The starting design is a nanobody modelled against a DUF4398 domain-containing protein from a Gemmatimonadaceae bacterium. It sits across two target helices and the loop between them.

Target sequence: MPIPGLPEPSIRLALLALAAGLAACAGGNDPQKQLKTLQSWQASVSLTTDAVHRGWAPRRYGAQLRDRASAALNESRKAPPKAASPSALDELRRAERELAERIDTLGRAVAP

Starting design: EVQLVESGGGLVQAGGSLRLSCVASGITLSPYLLAWYRQPPGNERDWVATIDPFITGYADSVKGRFTVSRDNAKNTLYLQMNSLEPEDTATYYCWDYGNDIWGQGTLVTVSS

Co-folded model of the target and the binder:
Amino acid sequence: MPIPGLPEPSIRLALLALAAGLAACAGGNDPQKQLKTLQSWQASVSLTTDAVHRGWAPRRYGAQLRDRASAALNESRKAPPKAASPSALDELRRAERELAERIDTLGRAVAP
Amino acid sequence: EVQLVESGGGLVQAGGSLRLSCVASGITLSPYLLAWYRQPPGNERDWVATIDPFITGYADSVKGRFTVSRDNAKNTLYLQMNSLEPEDTATYYCWDYGNDIWGQGTLVTVSS
């Protein structure tokens, strides 16, 4: 089958392993569920960025994901988890910063 | 053996509907970036639709007529195609970007 440009299997496998235990639709109130949701967004954004760069996903699809990920990031920042330890809050804030960086990278990939 | 198998293609009159299925065996469908592509006779492969835990995306030519969905319990990706047009005639392929695997294709022919 003459399908060009297959991405490297190792990066896809690493992203799959990260995401395998996450329930993307389960926005929980506790800090561990919030963190897992952010990590799932990180994976989706990164994989989509790679697919856009390789021509396997259209830029308009990537732009749509960027906008949704930005909204999810904003919601996470507005809803800090109840009764979170200081270390859990620090970990959550780091995940939010990482997601922001990956959203920015996707934005550059989909720019005209 | 690891494979994706499409089914549900066939001959249909314009205005009709078909539902395509893509069943994975030997592997679990990726939680990210499952897609449908199509290759019209004598032409290059075109993107049709992508599904991700957070969004779906569609080519402009099929938006509003086609719906991508998945059933994790059945390890299956679907494409519901309504209001079919002769221009939709193509071999349809499913693609699991995260696992780097393509299906064999199922032919859809839409007659005037």

Numbering runs sequentially along each chain, without an antibody scheme. The binder's CDR1 and CDR2 meet the target helix bearing Ser40, Ser44 and Leu47, and CDR2 also reaches the helix bearing Tyr61. CDR3 and framework residues gather around the target's Trp56. All structures and binding changes here are computed, not observed. Each step tests one binder mutation against the parent sequence, the best design so far.

Step 1. Leu33 in CDR1 rests against the target's Leu47 and Tyr61. Can I order L33H without worrying about losing binding?

Prediction: No, binding likely drops sharply. The model finds no reliable placement for the variant. A polar imidazole may be a poor partner for these largely hydrophobic neighbours.

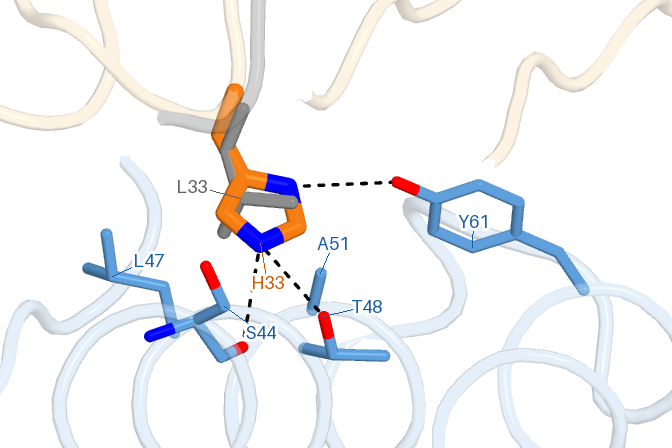
L33H near the target's Leu47, Thr48 and Tyr61, with the old side chain gray, the new one orange and target residues blue. Only one of the repeated predictions is pictured each time, with dashes for its possible hydrogen bonds; the text follows the consensus of the predictions, so the two can differ.

Step 2. Asp100 in CDR3 touches the target's Leu6. Is the D100K variant a stronger binder?

Prediction: Yes, stronger. Lysine keeps no consistent target contact, but the binder shifts and its Leu33 gains the target's Thr48. The benefit may be indirect, through that repositioning. D100K joins the parent sequence.

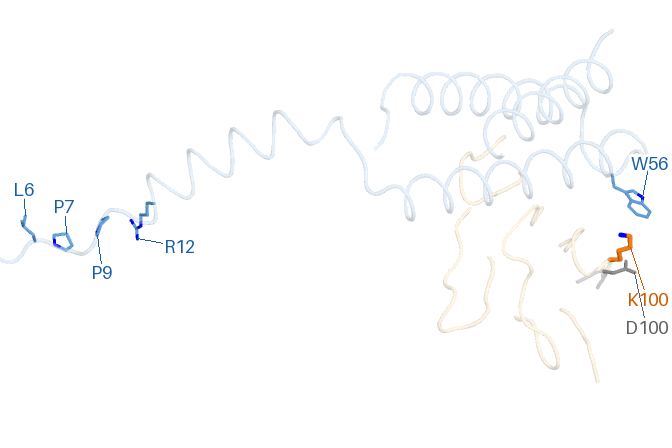
D100K with the target's Leu6, Arg12 and Trp56.

Step 3. Tyr97 in CDR3 contacts the target's Leu47, Asp50, Ala51 and Trp56, hydrogen-bonding to Asp50. Consider Y97W. Does it raise, lower, or preserve binding?

Prediction: Preserves it, roughly. Tryptophan trades Leu47 and the hydrogen bond for contact with the target's Arg54. The binder shifts, and its Tyr32 loses a hydrogen bond to the target's Ser40. Another aromatic ring seems an adequate substitute, but the parent sequence stays.

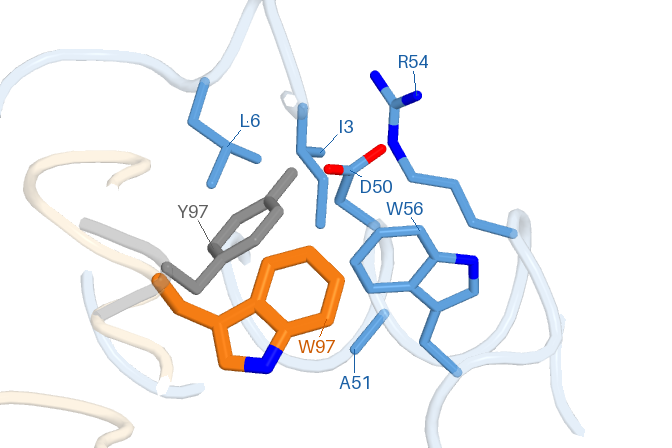
Y97W with the target's Asp50, Arg54 and Trp56, the old binder laid onto the new pose.

Step 4. Leu33 now touches the target's Leu47, Thr48 and Tyr61. Is the effect of L33I on affinity positive, negative, or null?

Prediction: Strongly negative. Isoleucine keeps Leu47 and Thr48 but misses Tyr61, and the binder moves, breaking its Tyr32 bond to the target's Ser40. Branching next to the backbone probably gives the wrong shape to span both helices.

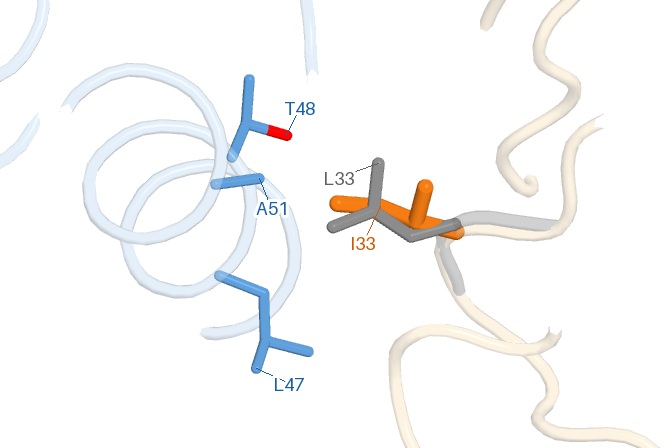
L33I with the target's Leu47, Thr48 and Ala51, the old binder laid onto the new pose.

Step 5. Phe54 in CDR2 lies against the target's Ser40, Trp41 and Ser44. I only have budget for variants that improve binding. Does F54P qualify?

Prediction: It doesn't; binding goes down. Proline retains only Trp41. The binder gains polar contacts elsewhere, including a salt bridge from its Asp46 to the target's Arg60, but loses hydrogen bonds from Tyr32 and Tyr37. The gains apparently cannot replace the ring's broad coverage.

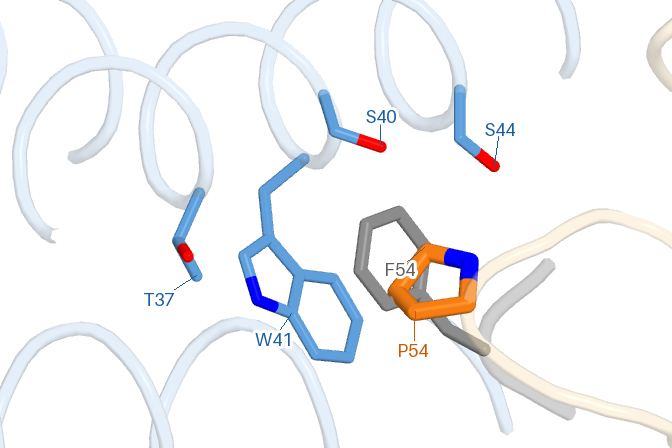
F54P with the target's Ser40, Trp41 and Ser44.

Step 6. Leu33 bridges the target's Leu47, Thr48 and Tyr61. Can I order L33Q without risking binding?

Prediction: No, binding likely falls steeply. No convincing complex emerges, perhaps because a flexible amide replaces leucine's hydrophobic surface poorly.

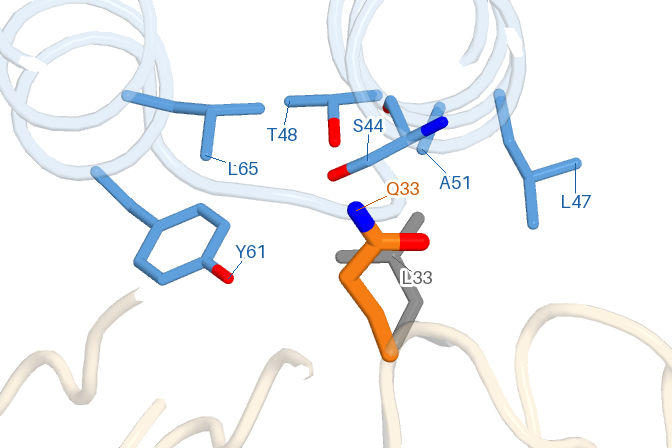
L33Q with the target's Leu47, Thr48 and Tyr61, the variant laid onto the earlier design's pose.

Step 7. Take the same leucine, against the target's Leu47, Thr48 and Tyr61. Is the L33P variant a stronger binder?

Prediction: No, it's far weaker, and its placement is uncertain. Proline has little reach and no backbone NH, so it may both leave a gap and distort the strand.

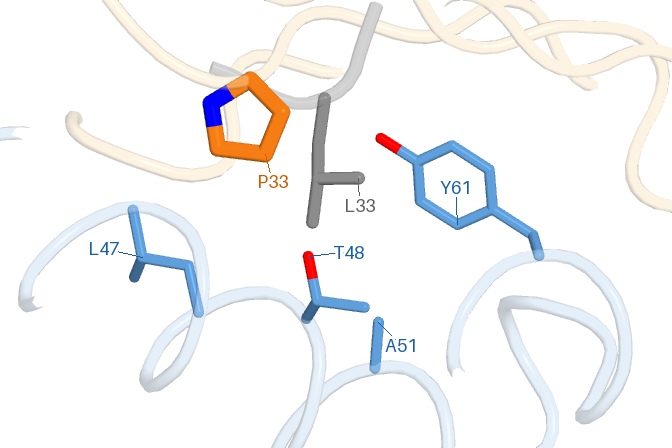
L33P with the target's Leu47, Thr48 and Tyr61.

Step 8. Tyr32 in CDR1 hydrogen-bonds to the target's Ser40 and touches Ala43, Ser44 and Leu47. Does Y32R raise, lower, or preserve binding?

Prediction: Approximately preserves it. Arginine hydrogen-bonds to Ser40 and Ser44 while still touching Ala43 and Leu47, though the binder's Leu33 loses the target's Thr48. A long hydrogen-bond donor seems able to do tyrosine's job. The parent sequence keeps tyrosine.

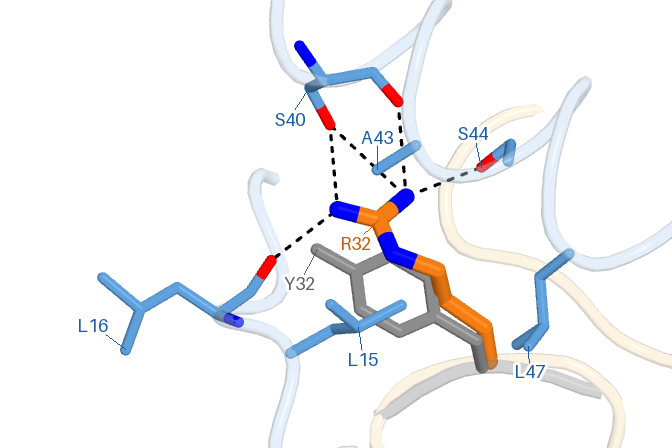
Y32R with the target's Ser40, Ala43, Ser44 and Leu47, the old binder laid onto the new pose.

Step 9. Asp52 in CDR2 hydrogen-bonds to the target's Ser44. Is the effect of D52Q on affinity positive, negative, or null?

Prediction: Negative, by a wide margin. Glutamine bonds to the target's Thr48 and Tyr61 instead. The binder's Phe54 gains a backbone bond to the target's Arg68, but Tyr32, Leu33 and Phe54 all give up contacts along the Ser44 helix. The longer side chain probably unsettles its neighbours.

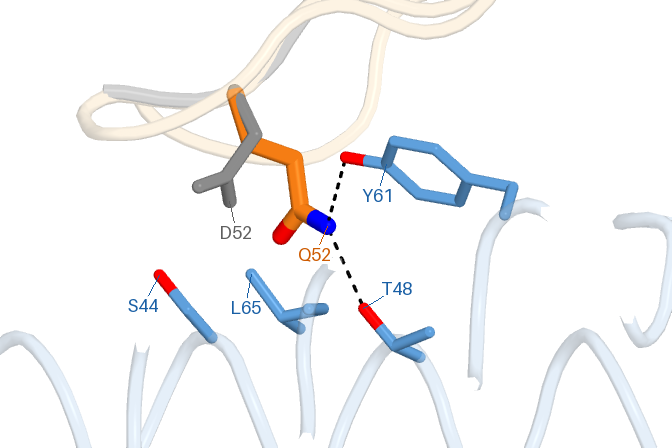
D52Q with the target's Ser44, Thr48 and Tyr61, the old binder laid onto the new pose.

Step 10. Tyr32 bonds to the target's Ser40 and lies along Ala43, Ser44 and Leu47. If I can only afford improvements, does Y32E qualify?

Prediction: It doesn't; binding declines. Glutamate keeps the other contacts but loses the Ser40 bond. Unlike tyrosine and arginine, it cannot donate a hydrogen bond when charged, which may explain the difference.

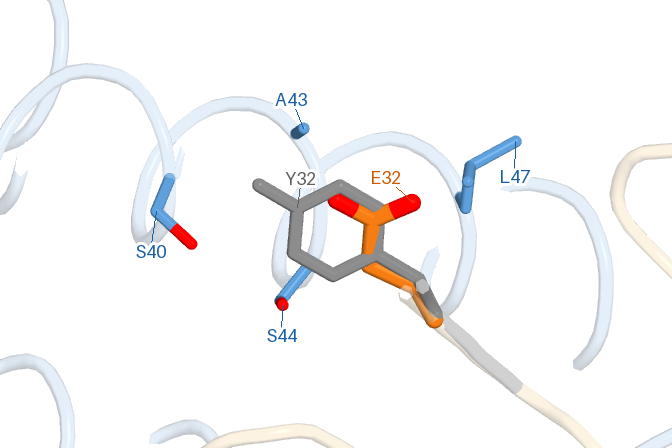
Y32E with the target's Ser40, Ala43, Ser44 and Leu47, the old binder laid onto the new pose.

Step 11. Tyr97 sits among the target's Leu47, Ala51 and Trp56 and bonds to Asp50. Can I safely order Y97R?

Prediction: No, binding likely drops a long way. Arginine forms a salt bridge with Asp50, but loses Ala51 and brings its positive charge close to the target's Arg54. Repulsion and the missing ring plausibly outweigh the new pairing.

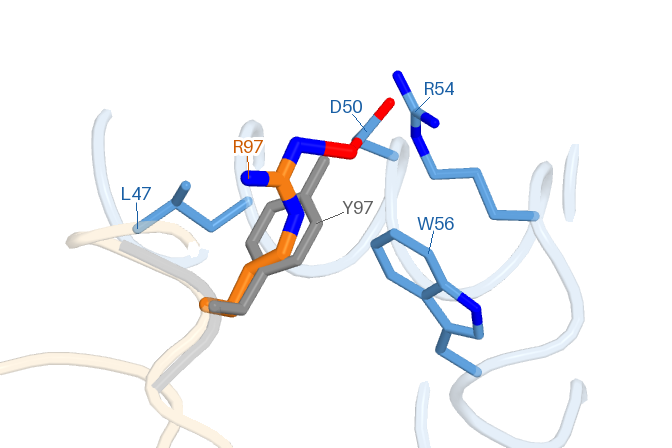
Y97R with the target's Asp50, Arg54 and Trp56, the old binder laid onto the new pose.

Step 12. Gly57 in CDR2 just grazes the target's Tyr61 and Gln64. Is the G57T variant a stronger binder?

Prediction: No, it's much weaker. Threonine meets Tyr61 and hydrogen-bonds to Gln64, yet the binder's Trp47 loses its own contact with Tyr61. The site may need glycine's small size or backbone freedom.

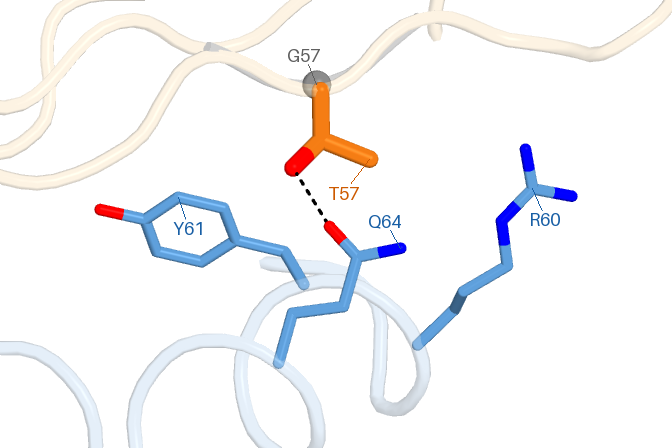
G57T with the target's Arg60, Tyr61 and Gln64, the old binder laid onto the new pose.

Step 13. Consider L33M, replacing the leucine that meets the target's Leu47, Thr48 and Tyr61. Does it raise, lower, or preserve binding?

Prediction: Lowers it. Methionine keeps all those partners and adds Ala51, while the binder's Tyr32 loses its bond to the target's Ser40. The contacts do not clearly explain the drop, though ordering a flexible chain may carry a cost.

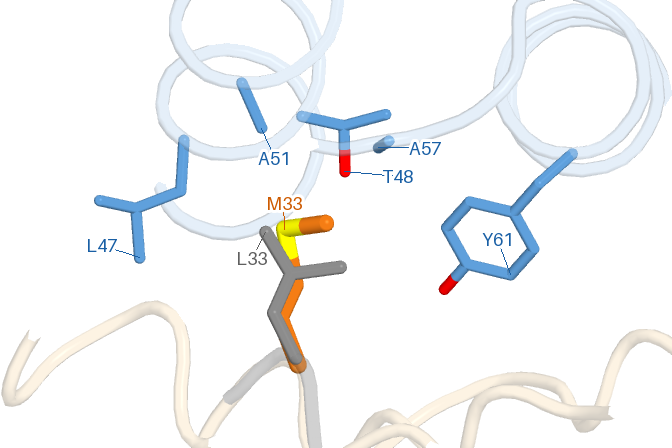
L33M with the target's Leu47, Thr48, Ala51 and Tyr61, the old binder laid onto the new pose.

Step 14. With Leu33 against the target's Leu47, Thr48 and Tyr61, is the effect of L33N on affinity positive, negative, or null?

Prediction: Negative. Asparagine hydrogen-bonds to Thr48, and the binder's Phe54 backbone bonds to the target's Arg68, but the hydrophobic contacts at position 33 vanish. Polar bonds alone seem insufficient here.

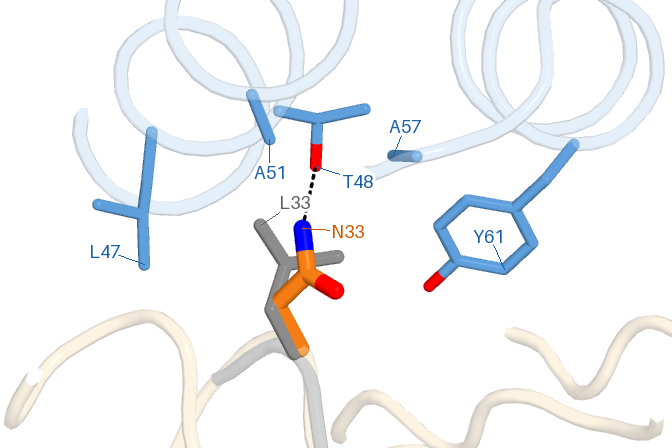
L33N with the target's Leu47, Thr48 and Tyr61, the old binder laid onto the new pose.

Step 15. Ile55 in CDR2 nestles among the target's Tyr61, Gln64, Leu65 and Arg68. My budget covers only better binders. Does I55F qualify?

Prediction: It doesn't; binding goes far down. Phenylalanine touches the same residues, but the binder's Leu33 loses the target's Thr48. The ring may be too bulky to let the surfaces close together.

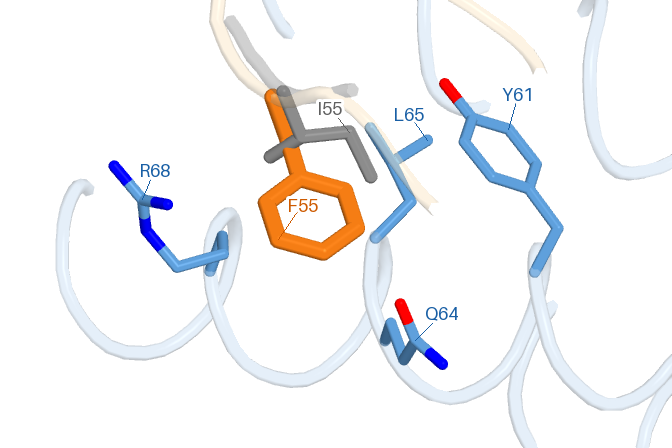
I55F with the target's Tyr61, Gln64, Leu65 and Arg68.

Step 16. Leu33 contacts the target's Leu47, Thr48 and Tyr61. Can I order L33W without worrying about losing binding?

Prediction: Yes, binding should improve. Tryptophan keeps those partners, reaches the target's Ala51 and Ala57, and hydrogen-bonds to Thr48. The binder's Phe54 backbone also bonds to the target's Arg68. The rigid indole probably succeeds by combining methionine's reach with a hydrogen bond like asparagine's. L33W joins D100K in the parent sequence.

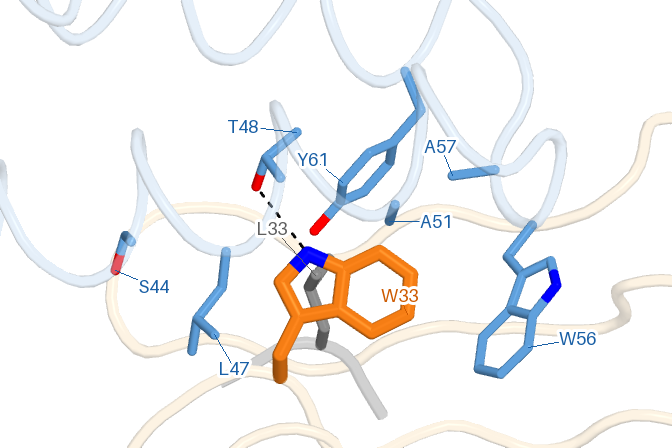
L33W with the target's Leu47, Thr48, Ala51, Ala57 and Tyr61.

Step 17. Tyr97 touches the target's Leu47 and Trp56, and now hydrogen-bonds to both Asp50 and the Ala51 backbone. Is the Y97F variant a stronger binder?

Prediction: No, it binds about as well. Phenylalanine gives up the hydrogen bonds and Trp56 but stays against Leu47, Asp50 and Ala51. The ring evidently matters more than the hydroxyl. The parent sequence is unchanged.

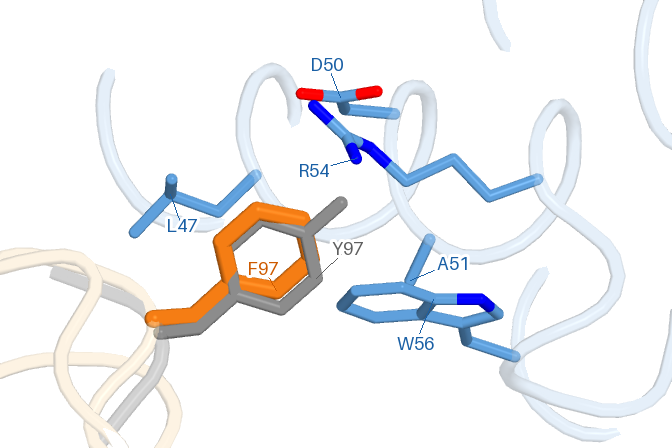
Y97F with the target's Leu47, Asp50, Ala51 and Trp56.

Step 18. Ile55 lies against the target's Tyr61, Gln64, Leu65 and Arg68. Consider I55L. Does it raise, lower, or preserve binding?

Prediction: Raises it. Leucine keeps the same neighbours and adds a hydrogen bond from its backbone to Tyr61. Moving the branch outward may let the loop seat better without extra bulk. I55L enters the parent sequence.

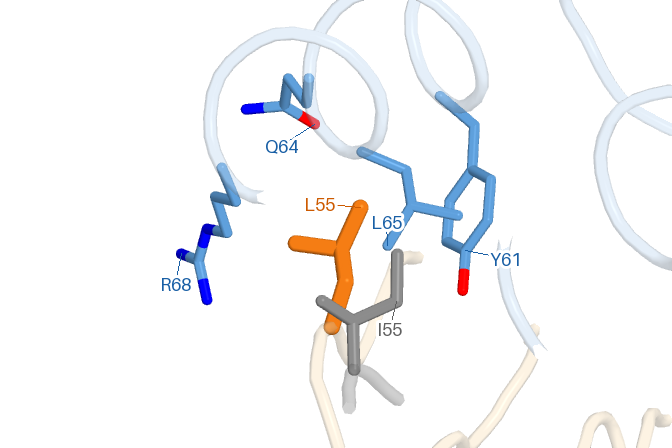
I55L with the target's Tyr61, Gln64, Leu65 and Arg68.

Step 19. Leu55 contacts the target's Tyr61, Gln64, Leu65 and Arg68, with a backbone bond to Tyr61. Is the effect of L55F on affinity positive, negative, or null?

Prediction: Strongly negative. Phenylalanine holds the Tyr61 bond but loses Leu65. The binder shifts, and its Phe54 backbone lets go of the target's Arg68. Again, the ring seems too large for the site.

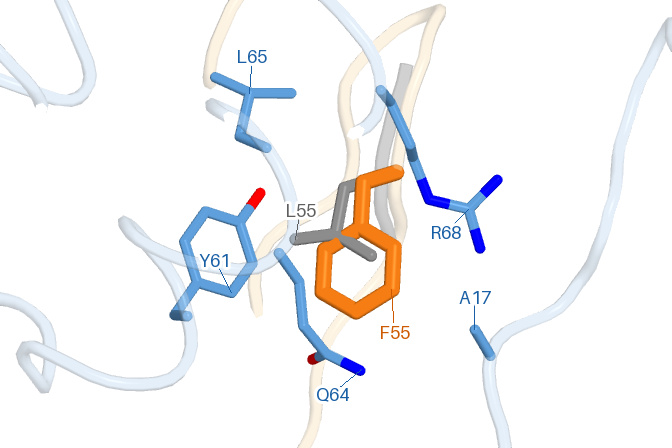
L55F with the target's Tyr61, Gln64, Leu65 and Arg68, the old binder laid onto the new pose.

The best design carries D100K, L33W and I55L. It is predicted to bind far better than the start, with a confidently modelled interface.

Final design: EVQLVESGGGLVQAGGSLRLSCVASGITLSPYWLAWYRQPPGNERDWVATIDPFLTGYADSVKGRFTVSRDNAKNTLYLQMNSLEPEDTATYYCWDYGNKIWGQGTLVTVSS

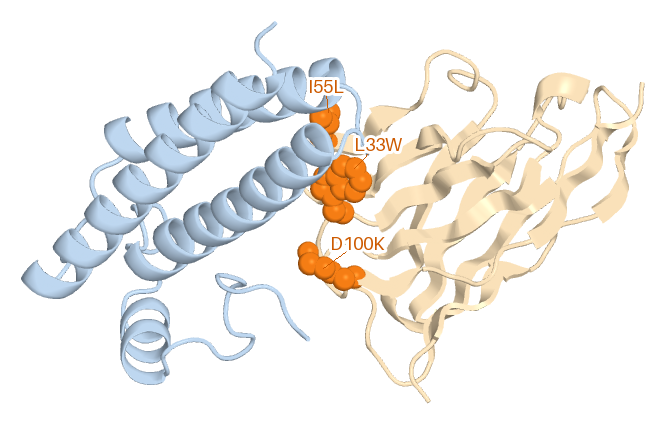
The final complex, with the target pale blue, the binder pale orange and side chains that differ from the start as orange spheres.

Against this target, the predictions favor tryptophan at binder position 33, spanning the target's Leu47 and Tyr61 while bonding to Thr48, and leucine at 55, beside the target's Leu65. They favor an aromatic ring at 97 and a long hydrogen-bond donor at 32. They also favor keeping the binder's Asp52, Phe54 and Gly57, though each faced only one alternative, and lysine over aspartate at 100. The binder's Tyr37, Trp47, Trp95 and Trp102 hold the target's Trp56 loop but remain untested.

The predictions argue against smaller side chains at 33, phenylalanine at 55, glutamate at 32, and positive charge at 97 beside the target's Arg54. They favor a new polar contact only when the surrounding fit survives.